Mutating a nanobody against a Myxococcota serine/threonine protein kinase

The target is a serine/threonine protein kinase from Myxococcota, possibly a single domain of it: METFGPWQLEALIAVGGLGEIWRARRLGLPDAVALKRLHTHLARNDEGLAQFTLEQRLATTLPRHVNVVHATEAGDVDGRPYVAMELAPGEDLRRIVAPPATKAVAHPPPVMLTRARTLAIVEAACHASAHLHAHGWVHGDINPSNLIVDDSDHVTLIDLGIARAIGEAGAVRGTHAYMAPEQVRGEPWTEATDVFALGVVLWELVTGTRLFHRGPPWLSMAAVVEAPAPPIADAALDTVVQAALHKDPAQRPRSPTELASRLRST

The starting nanobody, numbered sequentially along its chain: EVQLVESGGGLVQAGGSLGLSCSASGLTLSLYVSGWYRQAPGKQREFVARIDVVGDTEYADTVKGRFTISRDNAKNTVYLQMNSLKPEDTAVYYCSSHNGYSVLYWGQGTLVTVSS

Predicted complex (target, then binder):
């Protein structure tokens, strides 16, 4: 077990581009947290450090919301900044709908959810996204790996690491196949940016198919900008999904709240 | 309602080729993940191939390189081209399709027999 200042790092949960996420405890205390710390080499990089500092500020100033991961503290150990967050119980949506191969099942089929469960999960993700928007932020990385679903189908949106103020442009960031066209182009992000990603998640849950994944990242990003989404069989739902996936953000539902409202009407 | 009908099964010599087709009514195959499974006598049904909504394909390791799944959207039909057939490929072959909400449809099956 590795020690990181007052923290005991118990298990590696994930490694991302900016940092590592560990299950951790404060020494002598019983409750585990998810501790995200910036990679050592990025702590010496002005852009990486600035982005993580933004994440720390967002995490510690964002009011609690039932569908958004809650940060308990932020800090620094020997020049390496971190954020401690409550552990979100459950599995990420990617693993739920695309379980990994096992020795017994080498090619598992996609796991299809009921219509009601699909819409409930996407609606919860809309509420989580709207919470960030109400506080001036766009998430920018909504995808199935960032949506944790527990045994009661409660949804938690995680990983605020690339969130950006509404209306800001900047470096091209995101999970390539879920990026909105404006993210690929380096254009300003808006509430409609998260609507696009929610549309991709919804389309994939209904079809069991990766919409814009093409293998190499640049091919996925080209597909995001240019490829139309094939229709889905549910015509009323397809009307809403196609609007959310419009390449022009001005033609999408204006916000995740509006997207959720349109979905309830199907 | 929804009906999937396989055809093209029959007797073929080892090393030969056979093409199966699956015609659908009551659903549009291009809107769903479609696939082929097979079941040899006394064995469990096993995955053979699938094609998703954007046309990406996946194959069981035992058939990769020998079998090809394809879809003709205009004919509402999914195909399985089977080349370099072996006696081990002898089975009833079933077409499948999802409707996108936890419902899986199956065809009646078509028998393929590969003689040594």
């Amino acid at each position: 077990m590795e020690t990181f200042g007052p923290w005991q790092l118990e298990a590696l949960i994930a490694v991302g581009g900016l940092g590592e996420i560990w299950r951790a405890r404060r020494l002598g205390l019983p409750d585990a947290v998810a501790l995200k710390r910036l990679h050592t080499h990025l702590a010496r990089n002005d852009e990486g450090l600035a982005q993580f500092t933004l994440e720390q500020r967002l995490a510690t100033t964002l009011p609690r919301h039932v569908n958004v991961v809650h940060a308990t503290e932020a800090g620094d150990v020997d020049g390496r900044p971190y954020v401690a967050m409550e552990l979100a119980p459950g599995e990420d949506l990617r693993r739920i709908v695309a379980p990994p191969a096992t020795k017994a099942v080498a090619h598992p089929p996609p796991v299809m959810l009921t219509r009601a469960r699909t819409l409930a999960i996407v609606e919860a993700a809309c509420h989580a996204s709207a919470h960030l928007h109400a506080h001036g932020w766009v998430h920018g990385d909504i995808n199935p790996s960032n949506l944790i679903v527990d045994d009661s189908d409660h949804v938690t949106l995680i990983d605020l690491g690339i969130a950006r103020a509404i209306g800001e442009a900047g470096a091209v960031r995101g999970t390539h196949a879920y990026m909105a066209p404006e993210q690929v182009r380096g254009e300003p992000w808006t509430e409609a940016t998260d609507v696009f990603a929610l549309g991709v998640v919804l389309w994939e849950l209904v079809t069991g198919t990766r919409l814009f994944h093409r293998g190499p990242p640049w091919l996925s990003m080209a597909a995001v900008v240019e490829a139309p989404a094939p229709p889905i069989a549910d015509a009323a739902l397809d009307t809403v999904v196609q609007a959310a996936l419009h390449k022009d953000p001005a033609q999408r539902p204006r916000s995740p709240t509006e997207l959720a409202s349109r979905l309830r009407s199907t | 309602e929804v009906q999937l009908v396989e055809s093209g099964g029959g007797l073929v010599q080892a090393g030969g080729s056979l093409g199966l087709s699956c015609s659908a009514s009551g659903l549009t195959l291009s809107l769903y993940v479609s696939g082929w499974y097979r079941q040899a006598p006394g064995k469990q049904r096993e995955f053979v191939a699938r094609i998703d909504v954007v046309g990406d394909t996946e194959y069981a390791d035992t058939v990769k390189g020998r079998f090809t799944i394809s879809r003709d959207n205009a004919k509402n039909t999914v195909y399985l081209q089977m080349n370099s057939l072996k006696p081990e490929d002898t089975a009833v072959y079933y077409c499948s399709s999802h409707n996108g909400y936890s419902v899986l449809y199956w065809g009646q099956g078509t028998l393929v027999t590969v003689s040594s």

All structures and binding outcomes here are computational predictions, and none has been measured.

The first mutant is E58H, in the nanobody's CDR2, where the glutamate lies against target H107 and hydrogen-bonds to it. Predicted affinity is far lower, so the starting design remains the template. The mutant has no reliable bound position, perhaps because histidine cannot reproduce the carboxylate's hydrogen bond.

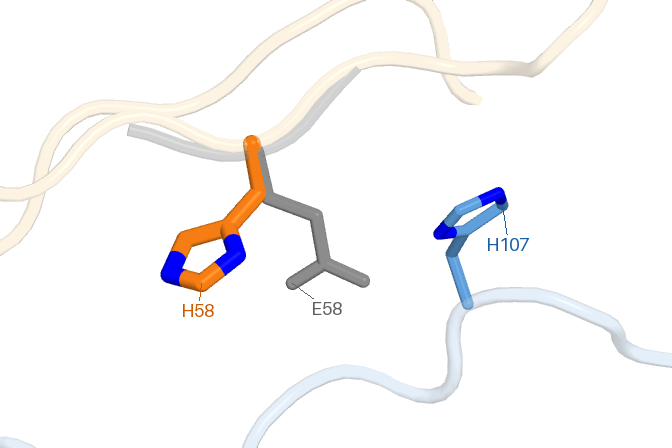
E58H overlaid on the template's pose near target H107, with the old side chain gray, the new one orange and the target blue. These views use one predicted model apiece and draw its polar contacts as dashes; the text follows the consensus of the predictions, so the two can differ.

Y101L changes a CDR3 tyrosine that rests against target R115 and V206 and hydrogen-bonds to D234. Predicted affinity is far higher, and this becomes the template. Leucine gives up the hydrogen bond, keeps R115 and V206, and adds T118. Nearby, binder G100 gains backbone-to-backbone hydrogen bonds with target L113 and V206, and binder N99 meets target T207, although binder R50 leaves target P109. The smaller side chain probably lets CDR3 settle close enough for the main chains to pair.

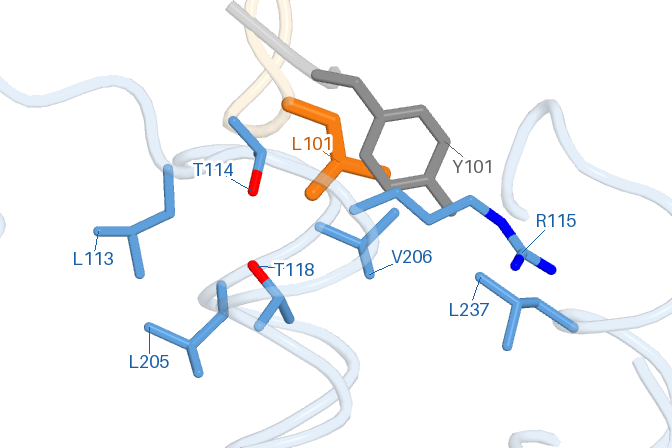
Y101L among target R115, T118 and V206.

R50P/G100N/L104F alters R50 in CDR2, now without a steady partner, the backbone-bonded G100, and L104 in CDR3, which touches target M112. Predicted affinity drops steeply, and the template stays. P50 makes no lasting contact, N100 keeps the backbone bonds and adds a hydrogen bond to target L205, and F104 shifts to target P110. Binder L101 loses target T118, which suggests a displaced loop, though no single mutation can be blamed.

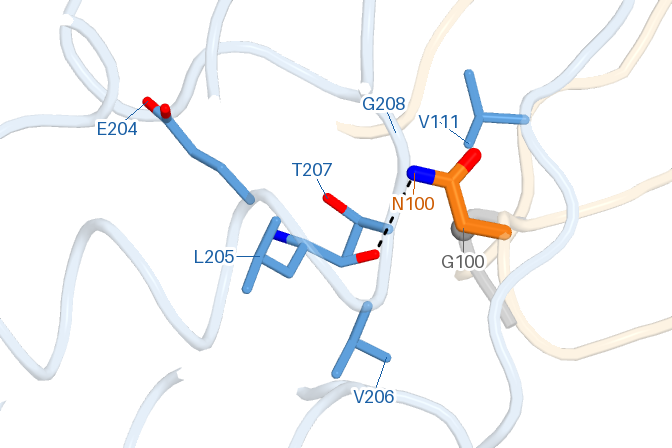
G100N beside target L205, V206 and T207.

In D52E/L101N/S102R, the original CDR2 aspartate contacts target T209, the leucine sits among R115, T118 and V206, and the CDR3 serine grazes M112, L113 and T114. The mutant has far lower predicted affinity and cannot be placed with confidence. Losing the leucine's nonpolar surface is one plausible cause, but either other mutation could contribute.

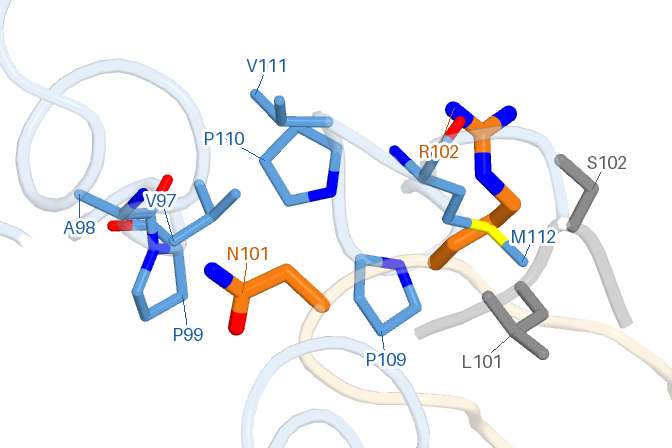
L101N/S102R overlaid on the template's pose, with target P109, P110, V111 and M112.

L101F alone puts an aromatic ring where leucine meets target R115, T118 and V206. Predicted affinity is much lower. Phenylalanine keeps those partners and also reaches target T114 and L237, so the contacts do not explain the loss. Since tyrosine also fares worse than leucine, the site may suit a flat, bulky ring poorly.

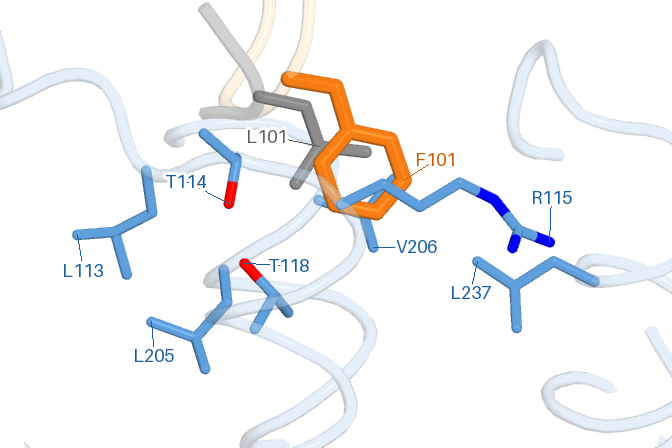
L101F with target T114, R115, T118, V206 and L237.

V53T changes a CDR2 valine that nestles against target W203, T209 and P230, with a backbone hydrogen bond to T209. The result is far lower predicted affinity, and no convincing complex emerges. Threonine has nearly the shape of valine, so the likely cost is burying a hydroxyl against nonpolar tryptophan and proline rings.

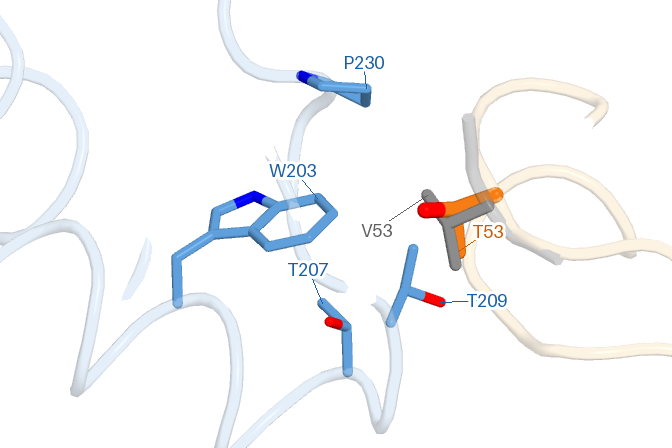
V53T overlaid on the template's pose, with target W203, T207, T209 and P230.

V33L lengthens a CDR1 residue that only brushes target T207, G208 and T209. Predicted affinity falls sharply, and the binding mode becomes uncertain. Light contact need not mean spare room: leucine may run into the backbone of this target loop.

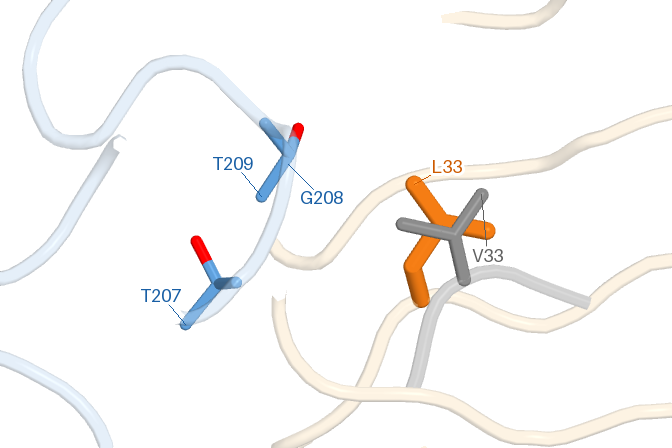
V33L facing target T207, G208 and T209.

G100W adds a large side chain to the glycine whose backbone pairs with target L113 and V206. Predicted affinity is far lower than the template's, with no dependable docked arrangement. Glycine probably permits a close approach or a backbone conformation that tryptophan obstructs.

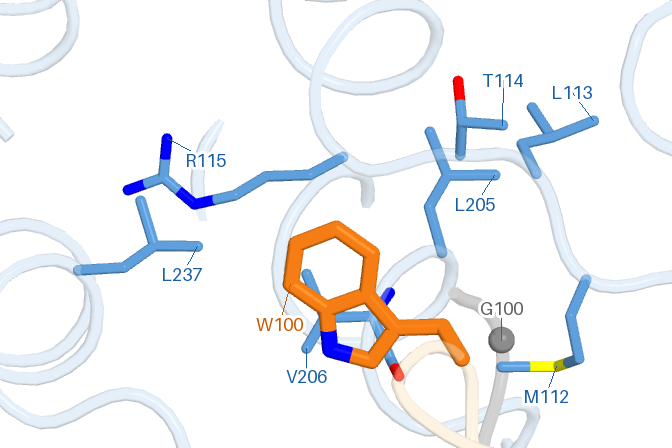
G100W near target L113, L205 and V206.

H98W/S102R/L104I lies entirely in CDR3. Beforehand, H98 skims target T207, S102 lightly touches M112, L113 and T114, and L104 leans on M112. Predicted affinity is higher, and this mutant becomes the template, carrying Y101L with it. W98 and I104 both contact target P109 and M112, while R102 lies more fully along M112, L113 and T114. Better coverage of this largely nonpolar loop is a likely reason, though the credit cannot be divided among the mutations.

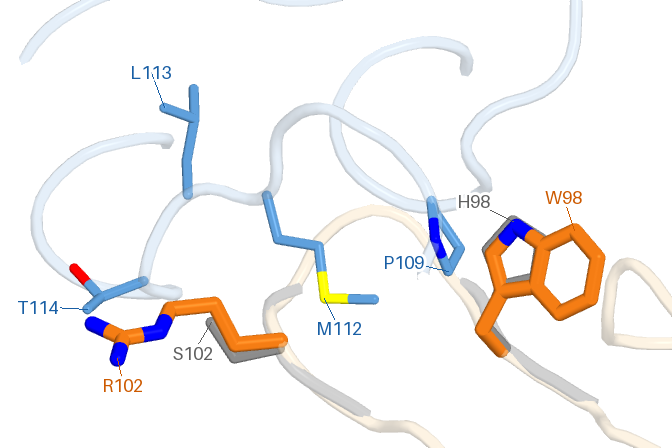
H98W/S102R with target P109, M112, L113 and T114.

L31E/N99V/L101I replaces a CDR1 leucine touching target P231 and A233, the asparagine on T207, and the leucine among R115, T118 and V206. Predicted affinity is much lower, and the nanobody finds no well-defined position. A charge beside proline and alanine could be costly, as could branching next to the backbone on both sides of binder G100, but these effects are not separated.

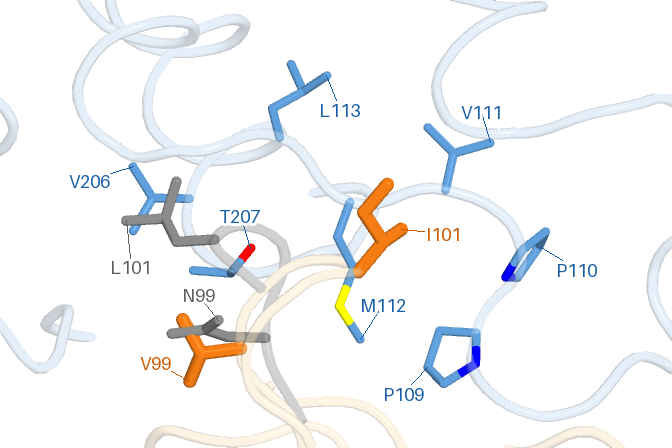
N99V/L101I overlaid on the template's pose, with target M112, L113, V206 and T207.

D52E, now by itself, extends the aspartate that contacts target T209. This gives far lower predicted affinity and no trustworthy placement. The charge is unchanged, so the extra methylene is probably more than the space beside T209 allows.

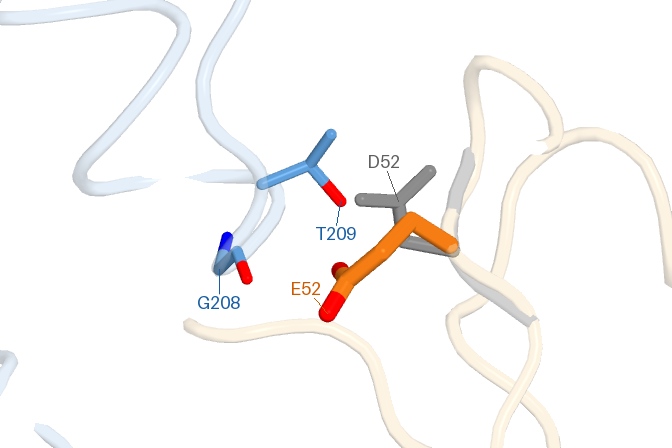
D52E overlaid on the template's pose, beside target G208 and T209.

L101F is next made in the current template, where leucine still touches target R115, T118 and V206. Predicted affinity is again far lower. The ring adds target T114 and L237 as before, but binder G100 loses its backbone bond to target L113, binder R102 loses contact with that same residue, and binder I104 leaves target M112. Accommodating the ring seems to pry the neighbouring CDR3 residues away.

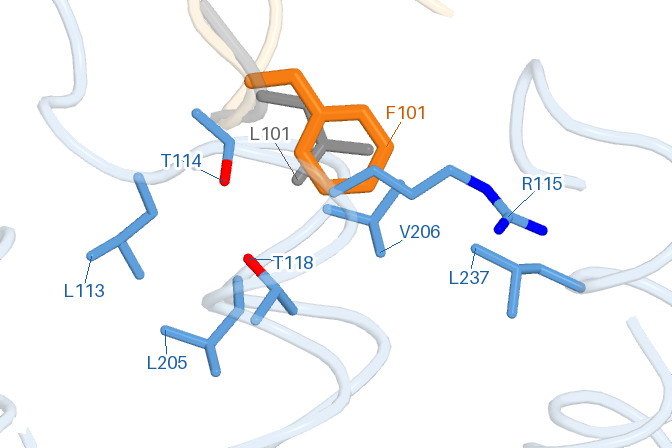
L101F with target L113, T114, R115, T118, V206 and L237.

L101M puts an unbranched side chain of similar size in the same leucine's place. Predicted affinity is lower, though the loss is smaller than with phenylalanine. Methionine retains target R115, T118 and V206, while binder W98 loses target M112. Its flexibility may hold the loop less precisely than leucine's compact fork does.

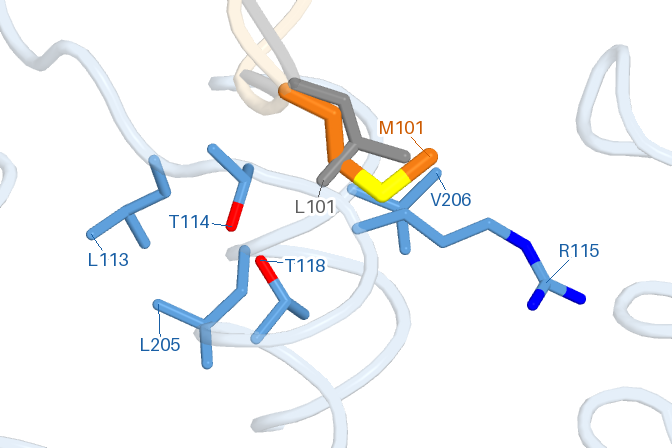
L101M among target R115, T118 and V206.

G100H places an imidazole on the glycine bonded to the backbone of target L113 and V206. Predicted affinity comes out far lower. Those bonds survive and histidine reaches target P110 and G208, but binder N99 loses target T207, and binder L101 loses target R115 and T118. As in the mutant containing G100N, a side chain here appears to unseat the adjacent leucine.

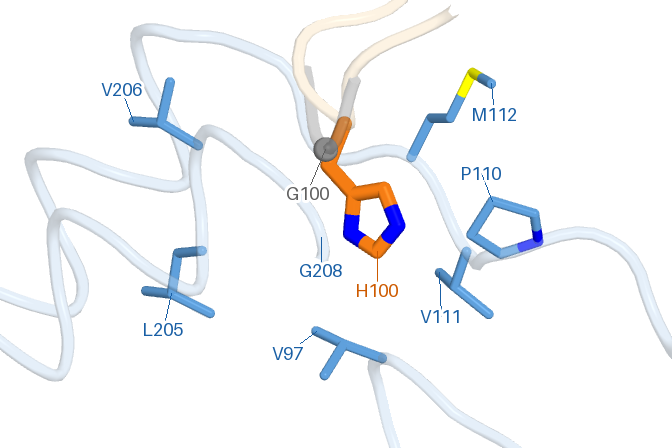
G100H near target P110, V206 and G208.

L31N/V53A/L101E changes the leucine on target P231 and A233, the valine on W203, T209 and P230, and the leucine on R115, T118 and V206. Predicted affinity is far lower, with no credible bound arrangement. Stripping nonpolar surface from every CDR at once is the probable cause, though each mutation's share is unknown.

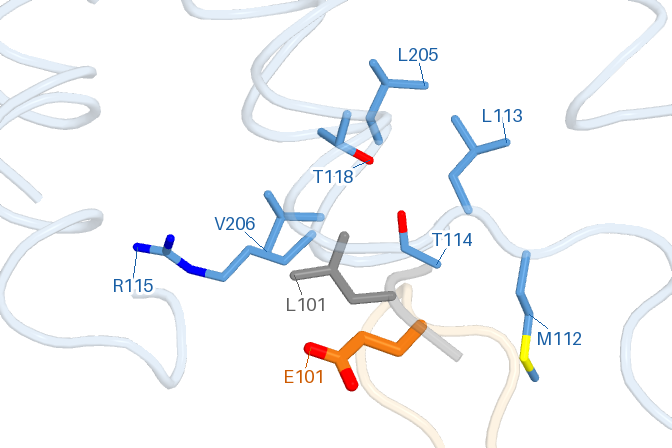
L101E overlaid on the template's pose, with target R115, T118 and V206.

R102V shortens the arginine lying along target M112, L113 and T114. Predicted affinity is lower, and the template is kept. Valine touches the same residues and even adds a backbone-to-backbone hydrogen bond with L113, so the contacts leave this result unexplained.

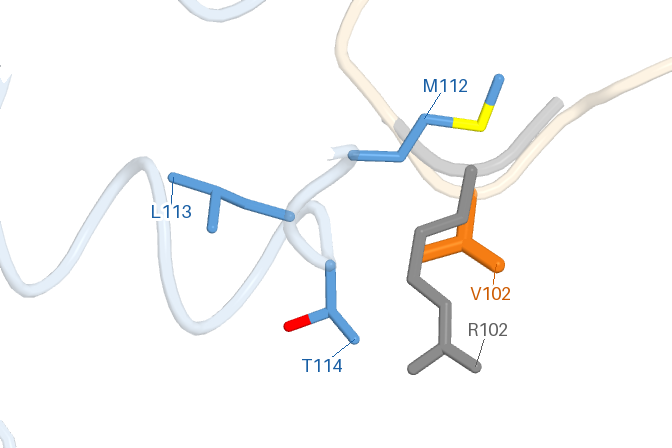
R102V alongside target M112, L113 and T114.

The best design is H98W/Y101L/S102R/L104I, with a confidently modelled interface and far higher predicted affinity than the start: EVQLVESGGGLVQAGGSLGLSCSASGLTLSLYVSGWYRQAPGKQREFVARIDVVGDTEYADTVKGRFTISRDNAKNTVYLQMNSLKPEDTAVYYCSSWNGLRVIYWGQGTLVTVSS

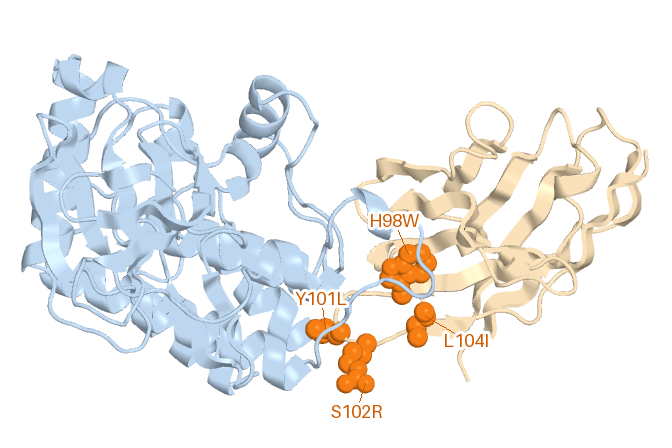
The whole final complex, with the target pale blue, the binder pale orange and the side chains of H98W/Y101L/S102R/L104I as orange spheres.

Against this target, the predictions favor a CDR3 that comes close enough to pair its backbone with target L113 and V206. That calls for glycine at binder position 100 and leucine at 101, seated against the helical target residues R115, T118 and V206. Around them, binder N99 meets target T207, and W98, R102 and I104, favored as a set, cover the target loop at P109 and M112 to T114. Arginine is preferred to valine at 102.

In CDR2, the predictions favor a short aspartate at 52 against target T209 and a nonpolar valine at 53 against target W203 and P230, with binder V54 alongside. In CDR1, L31 and Y32 cover the target around A233, though neither is tested alone, and valine suits position 33 better than leucine. Binder E58 is preferred to histidine in the starting design, although its contact is absent from the final interface.

The changes to avoid are a side chain at binder position 100, an aromatic ring or methionine at 101, a hydroxyl at 53, and extra length at 33 or 52. A residue that reaches more of the target can still lower predicted affinity, so each mutation is best judged together with the contacts its neighbours keep or lose.